The starting design is a nanobody modelled against a MarR-family DNA-binding transcriptional regulator from Thermoclostridium caenicola.

Target: MVGSALALISAIRDRANRFLEEQMARHGLHGLVTSHGNILYNLFIHKEMSMKELSRVTGKDKSTITALVNKLLDLGYVTRKRDPEDQRSYCVSLTPKGAAMEKAFFQISEELMTTLYRGISEEEQQQLVALLKRIKDNF

Starting nanobody: QVQLQESGGGLVQAGGSLRLSCAVSGITASKAFMYWYRQAPGKQRELVAIILTSGSIEYADSAKGRFTISRDNTKNTVYLQMDNLKPEDTAVYYCNALQWGSSYWGQGTQVTVSS

In silico complex, binder last:
């Protein structure tokens, strides 16, 4: 068996996260981690999301989501209101400042994909994804 | 599972028009950053047009005023209307969908503009 695959997947994920954080900072999104980026991206798509929905899509528990959302609130990217269907929860939506970041997110995503596949042909990219999917399905 | 299928390419005389289509399956086109790129023989792939999830649109300088990108959410399809075509527009045209951390490409459709 060829070793090191899990170690490489972990290292790639860590380095990609650092790259995303650096690119967010270069595009004016200072002091944010990739989970903040994931929240903003989902809000570009869905416009408004409950805290429960944000927890589900990010895979973070409620205390972590609260901290992430509080940072975005403090920076003026999102606004929050009580969920009319669950008084113990909030719905989060983009402010005009937050919505204006969509072009930067497009650029950051493009930069990530370019860096990830530098020197790797389209055929090799397809093979890689197919193999990773097969490995994932073994669990 | 995610598939992008371009169509509508072909041979056209200079000054003519074509409408390219990108049929999207496996994802919702309005939930991705949708692009048209093109690649002429011996050249690097270049951006033509972008439509963002918000509906905001941007064009490369070479496409401004002649090309129009649009999205039909009921058909999950992105279009590129190309008017006043020139021989330098000859290329393979690619549809691309970009999400956070994911990118998907179509196979491309050939556009050939004759003098």
């Amino acid at each position: 068996m060829v070793g090191s695959a899990l170690a490489l997947i972990s290292a790639i994920r860590d380095r990609a996260n650092r790259f995303l954080e650096e690119q967010m900072a270069r595009h004016g999104l200072h002091g944010l981690v990739t989970s903040h980026g994931n929240i903003l991206y989902n809000l570009f798509i869905h416009k408004e999301m409950s805290m429960k929905e944000l927890s589900r899509v990010t895979g973070k528990d409620k205390s972590t989501i609260t901290a992430l959302v509080n940072k975005l609130l403090d920076l003026g990217y999102v606004t929050r209101k009580r969920d009319p269907e669950d008084q113990r929860s909030y719905c989060v939506s983009l402010t005009p400042k937050g919505a204006a970041m969509e072009k930067a997110f497009f650029q950051i995503s493009e930069e990530l994909m370019t860096t990830l596949y530098r020197g790797i042909s389209e055929e090799e990219q397809q093979q890689l994804v197919a193999l990773l999917k097969r490995i994932k399905d073994n669990f | 599972q995610v598939q992008l299928q371009e169509s509508g390419g072909g041979l056209v005389q200079a000054g003519g028009s074509l409408r390219l289509s990108c049929a999207v399956s496996g994802i919702t086109a309005s939930k991705a950053f949708m692009y048209w790129y093109r690649q002429a023989p011996g050249k690097q792939r270049e951006l033509v047009a972008i439509i963002l999830t918000s509906g905001s649109i941007e064009y490369a300088d070479s496409a401004k005023g002649r090309f129009t990108i649009s999205r039909d959410n009921t058909k999950n399809t992105v279009y590129l209307q190309m008017d006043n075509l020139k021989p330098e527009d000859t290329a393979v045209y690619y549809c691309n969908a970009l999400q956070w951390g994911s990118s998907y490409w179509g196979q491309g459709t050939q556009v050939t503009v004759s003098s």

Numbering runs sequentially along each chain, with no antibody scheme. Target residues are always labelled as such; all others are the nanobody's.

The nanobody sits on a largely helical surface. In CDR1, K31 reaches target Y41 and I45, while F33 lies against target E102, F105 and F106. Y35 and CDR2's I50 and L52 also meet target F106. T53 and S54 hydrogen-bond to target E102, and E58 pairs with target K103. In CDR3, L98 rests on target S109 and E110, W100 on target L20, Y41 and F105, and S103 on target M113.

Structures and outcomes here are computed, not measured, with each effect found by comparing how a model rates the predicted interfaces.

Q: What does A32->S/Y35->F/T53->R do to the starting design?

A: Predicted binding is weaker, and the candidate cannot be placed reliably. A32 only grazes target Y41, but Y35 contacts target F106 and T53 bonds to target E102. Arginine may be too long for the latter site, though no substitution is tested alone.

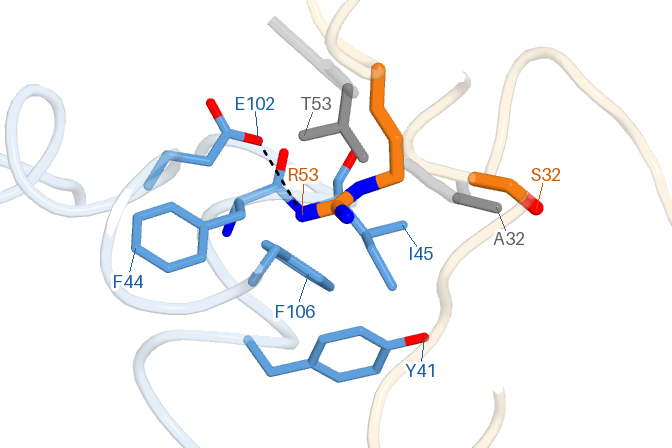
T53->R and A32->S near target Y41, F44 and E102, with old side chains gray, new ones orange and target residues blue. Dashes in these pictures mark polar contacts in a single prediction; a bond that most other predictions lack is treated as absent in the text.

Q: How does Q99->D fare?

A: It weakens predicted binding and leaves the placement uncertain. Q99, in CDR3, only brushes target Y41 and S109, so its contacts offer no explanation.

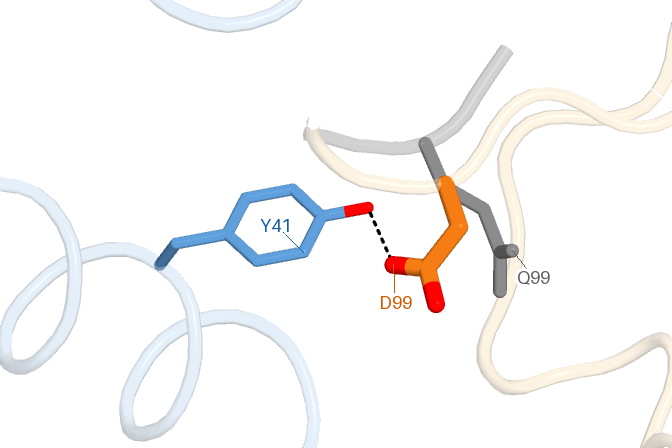
Q99->D beside target Y41.

Q: What follows from A32->V/G101->L/S103->R?

A: Predicted binding is much stronger, and this becomes the working design. G101 hardly reaches the target, whereas L101 lies against target L20. R103 keeps serine's contact with target M113 and adds a salt bridge to target E110. W100 gains a backbone hydrogen bond to target S109, and V32 makes no lasting contact. Added hydrophobic contact and charge pairing probably both help.

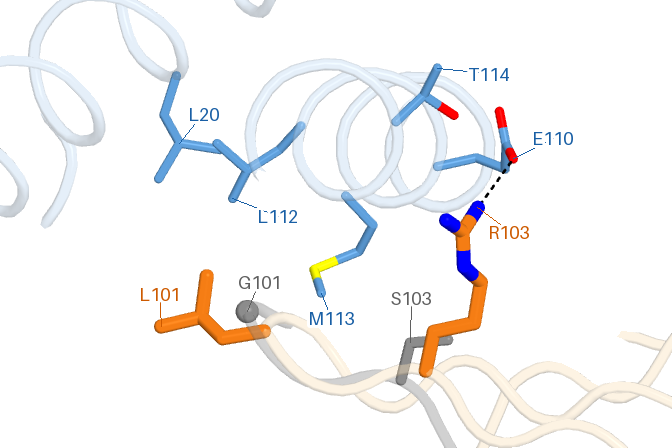
G101->L and S103->R near target L20, E110 and M113.

Q: What about F33->K/W100->Q/S102->V?

A: The model predicts far weaker binding, with no dependable pose. F33 and W100 both lie against target Y41 and F105, and flexible polar side chains are probably poor replacements for their rings. S102 merely skims target M113.

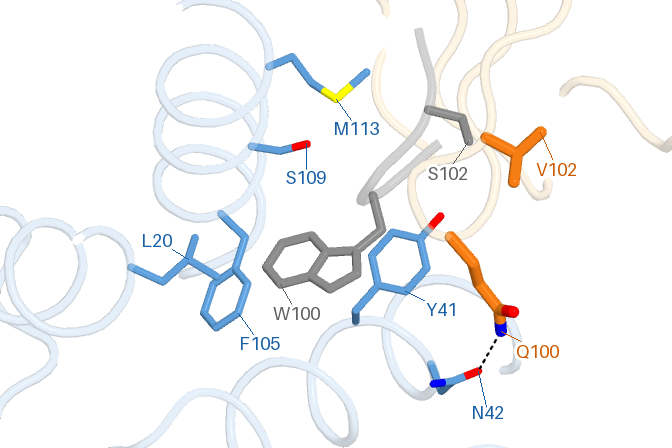
W100->Q and S102->V near target Y41, F105 and M113.

Q: How does S102->D/R103->S compare?

A: Predicted binding weakens. Position 102 stays marginal, and S103 still touches target M113 but lacks the salt bridge to target E110. That loss, or the extra negative charge, may be responsible.

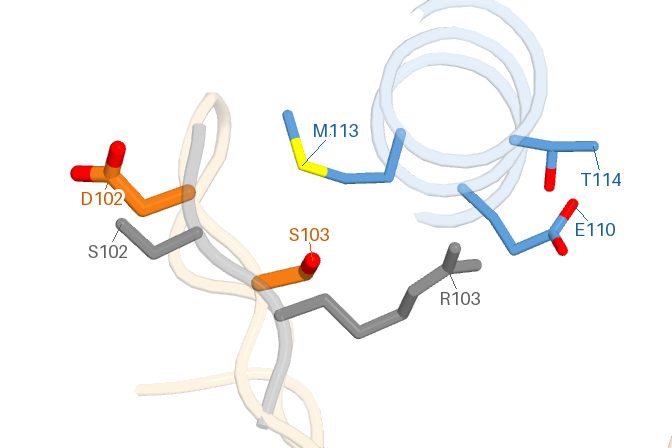
R103->S and S102->D near target E110 and M113.

Q: What happens with E58->K/L98->F?

A: Binding is predicted to be much weaker, and no clear pose emerges. Lysine puts a positive charge where E58 pairs with target K103, while phenylalanine adds bulk where L98 fits against target F106, S109 and E110. Either could disturb the interface.

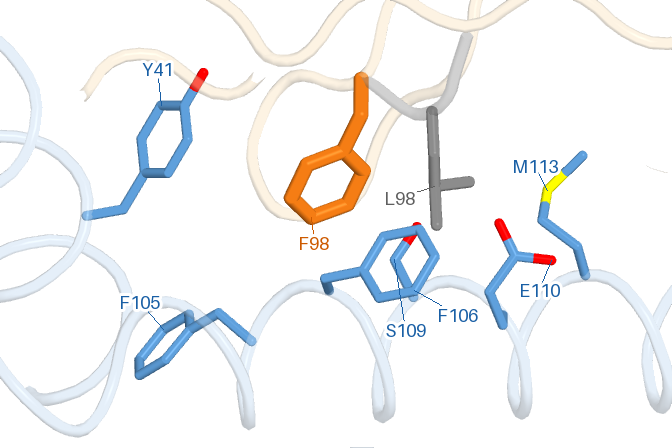
L98->F near target F106, S109 and E110.

Q: And F33->D/L98->T/L101->W?

A: Far weaker binding is predicted, without a trustworthy pose. Aspartate replaces a ring beside target F105, F106 and acidic E102, threonine shortens L98, and tryptophan enlarges the side chain at target L20. Their effects cannot be separated.

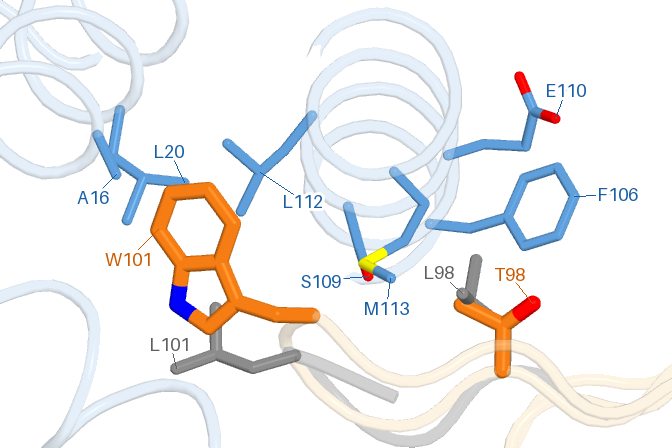
L101->W and L98->T laid onto the earlier design's pose, near target L20, F106 and E110.

Q: What does F33->N/W100->S do?

A: Predicted binding becomes much weaker and the placement unreliable. Small polar side chains presumably cannot cover target Y41 and F105 as the rings do. Since both change together, neither ring's share is known.

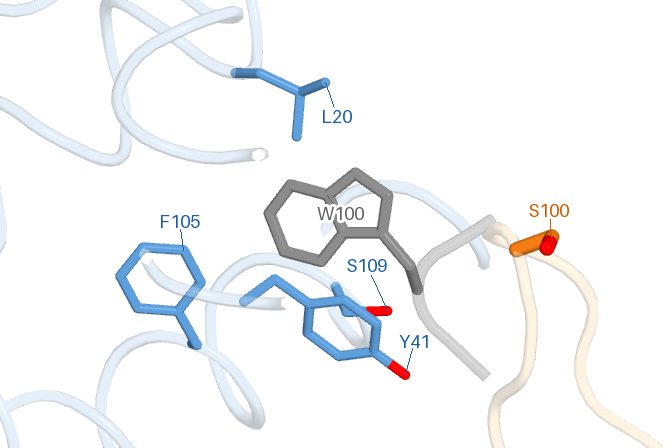
W100->S laid onto the earlier design's pose, near target L20, Y41 and F105.

Q: Where does T53->K/R103->N lead?

A: It leads to far weaker predicted binding, with no settled pose. Asparagine cannot form R103's salt bridge to target E110. Lysine might seem a natural partner for target E102, but any such benefit fails to rescue this candidate.

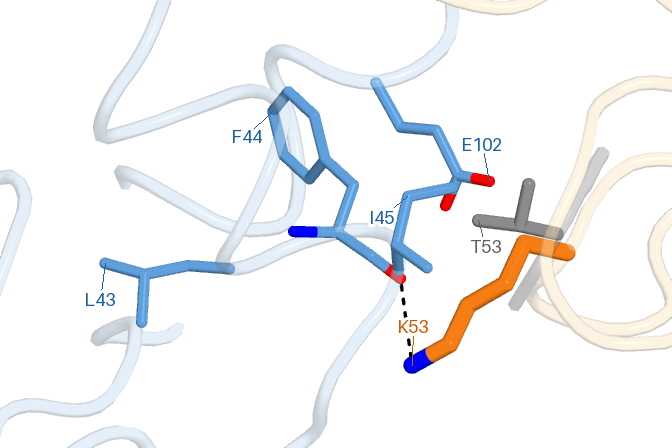
T53->K near target F44, I45 and E102.

Q: How does I50->S/L52->V/L98->I fare?

A: Predicted binding is much weaker. All three original residues contact target F106; now S50 and V52 lose steady contact, and I98 just grazes target E110. F33 leaves target F105, and T53 and S54 lose their backbone bonds to target E102. Uncovering target F106 seems to loosen the surrounding interface.

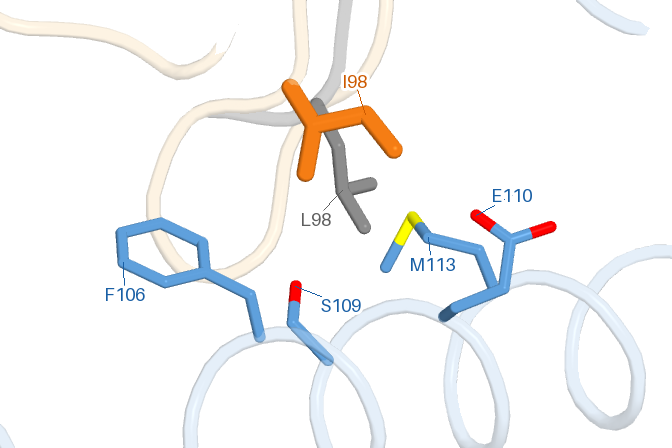
L98->I near target F106, S109 and E110.

Q: What comes of Y35->R/L52->S/T53->I?

A: The candidate has weaker predicted binding. R35 keeps contact with target F106 and adds a salt bridge to target E110. S52 trades leucine's packing for a hydrogen bond to target E102, and I53 settles against target Y41, F44 and I45. However, F33 loses target Y41 and F105, and E58 no longer packs against target K103, which may outweigh the gains.

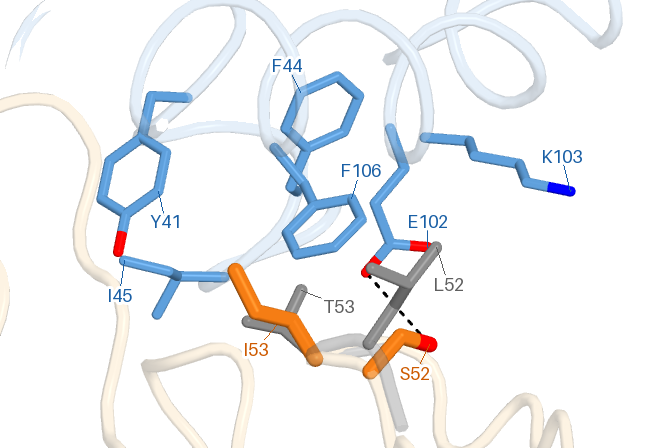
T53->I and L52->S near target F44, I45, E102 and F106.

Q: What is the effect of Q99->D/S102->G?

A: Predicted binding is stronger, making this the working design. Before and after, positions 99 and 102 only brush target Y41 and M113 respectively, so contacts do not explain the gain. Glycine might let CDR3 bend more favorably. Q99->D alone weakened the starting design's predicted binding, so its context appears to matter.

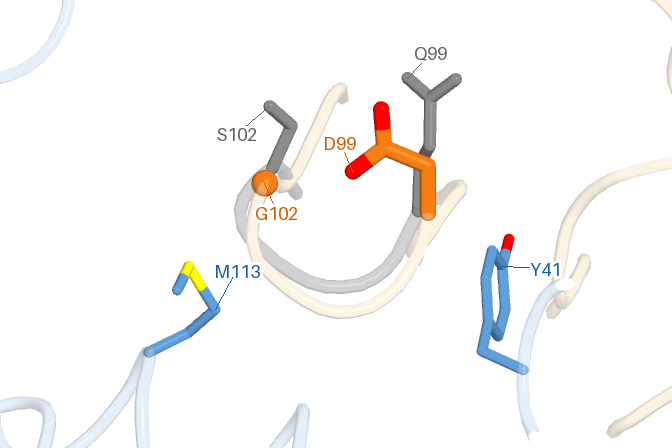
Q99->D and S102->G near target Y41 and M113.

Q: What does E58->R do?

A: It makes predicted binding much weaker. The salt bridge to target K103 gives way to neighboring positive charges, and T53 loses a hydrogen bond to the backbone of target F44. With only one substitution, charge reversal is the likely cause.

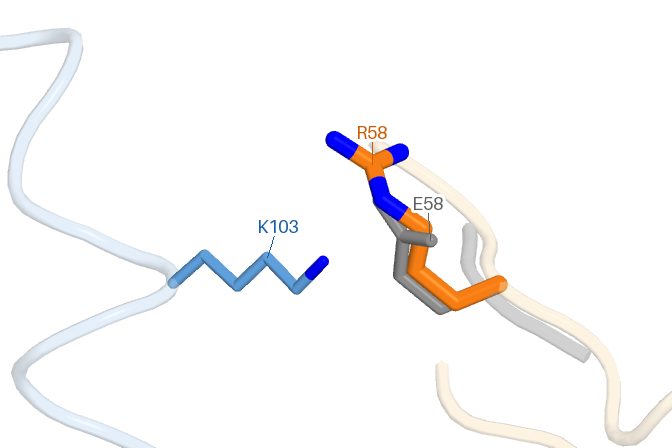
E58->R beside target K103.

Q: How about S54->K?

A: Predicted binding is far weaker, and the model finds no reliable placement. S54 bonds to target E102 through both backbone and side chain. Lysine offers an opposite charge, but probably cannot reproduce that short-range geometry.

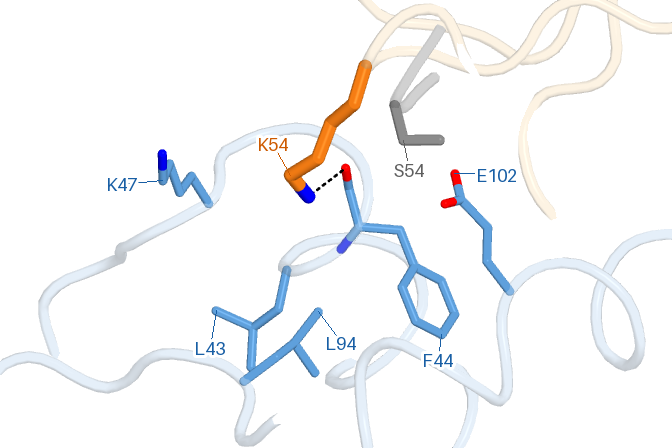
S54->K near target F44, K47 and E102.

Q: What results from G102->D/R103->S?

A: Much weaker predicted binding results, with the pose uncertain. G102 barely reaches target M113, while R103 lies along it. This aspartate and serine pairing also fared poorly earlier, perhaps because it shortens that side chain and makes CDR3 more negative near target E110.

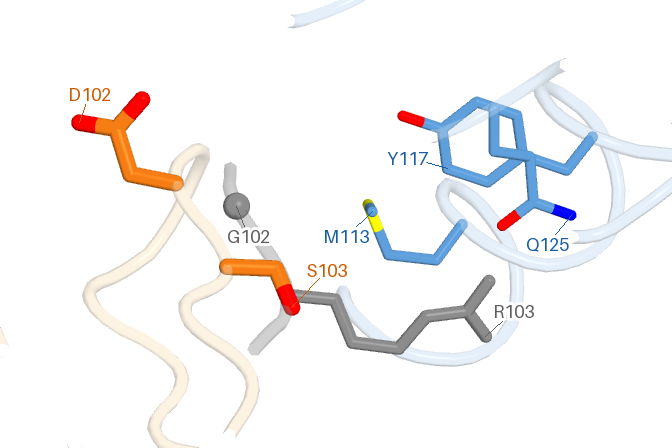
R103->S and G102->D near target M113.

Q: How does K31->R/R103->Y compare?

A: Binding is predicted to be far weaker. R31 still touches target I45 but lacks K31's backbone bond to target Y41. Y103 retains contact with target M113, though without a positive charge, and framework W105 loses its packing on target E122. Either substitution could be responsible.

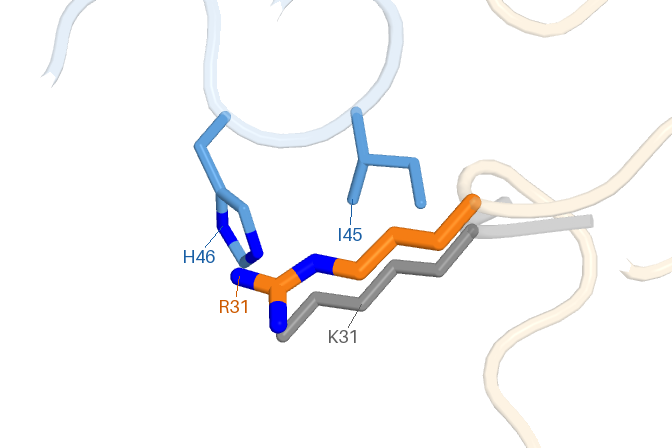
K31->R beside target I45 and H46.

Q: What happens with T53->I?

A: Predicted binding strengthens, and the substitution joins the working design. Threonine's side-chain bonds to target E102 and the backbone of target F44 disappear, but the backbone bond to target E102 survives, and isoleucine nestles against target Y41, F44 and I45. That hydrophobic contact appears to be worth more. The earlier candidate containing I53 was therefore probably held back by its other substitutions.

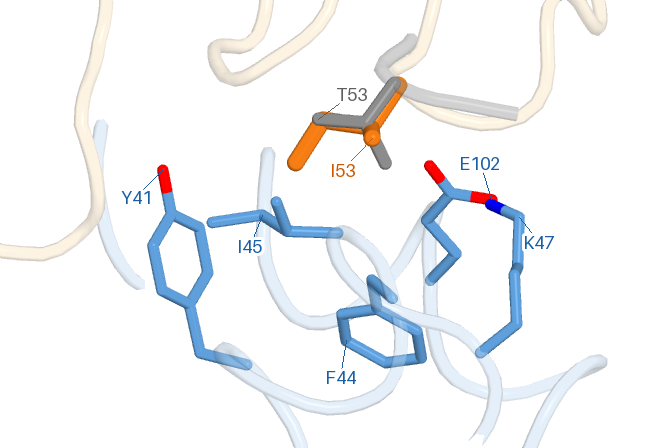
T53->I near target Y41, F44, I45 and E102.

Q: What does L98->F do?

A: Predicted binding ends up much weaker. Phenylalanine keeps leucine's contacts and also reaches target M113, but W100 stops packing on target S109 and R103 loses its salt bridge to target E110. The larger ring probably crowds its neighbors.

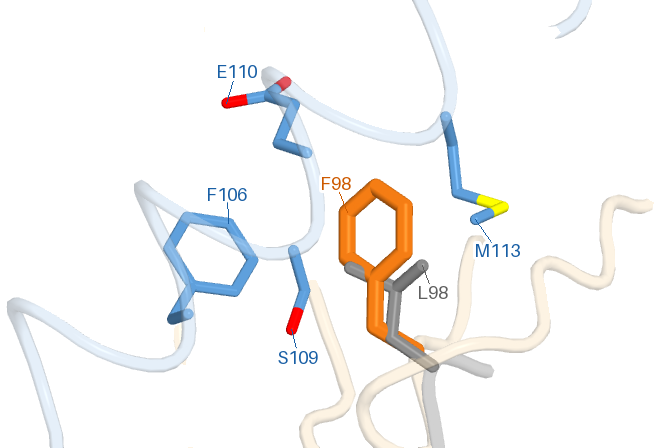
L98->F near target F106, S109, E110 and M113.

The best design overall carries A32->V/T53->I/Q99->D/G101->L/S102->G/S103->R. Its interface is modelled with confidence, and its predicted binding is far stronger than the starting design's.

Final nanobody: QVQLQESGGGLVQAGGSLRLSCAVSGITASKVFMYWYRQAPGKQRELVAIILISGSIEYADSAKGRFTISRDNTKNTVYLQMDNLKPEDTAVYYCNALDWLGRYWGQGTQVTVSS

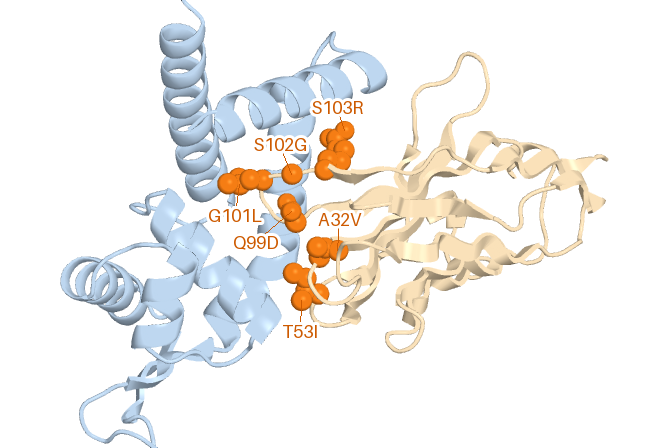
The whole final complex, with the target pale blue, the nanobody pale orange and side chains that differ from the start as orange spheres.

Against this target, the predictions favor a hydrophobic center. Aromatic F33 and W100 cover target Y41 and F105, while Y35, I50 and L98 surround target F106. Isoleucine at 53 suits the patch at target F44 and I45, and L101 extends the interface to target L20.

Around that center, they favor well-placed polar partners: a small hydrogen-bonding residue at 54 for target E102, an acid at 58 for target K103, and arginine at 103 for target E110 and M113. The evidence is firmest at 53, 54, 58 and 98, where single substitutions were tested.

The predictions argue against a positive charge at 58, lysine at 54, phenylalanine at 98, polar replacements for both central rings, and trimming the side chains around target F106. Added contacts appear to help only when the neighboring ones survive.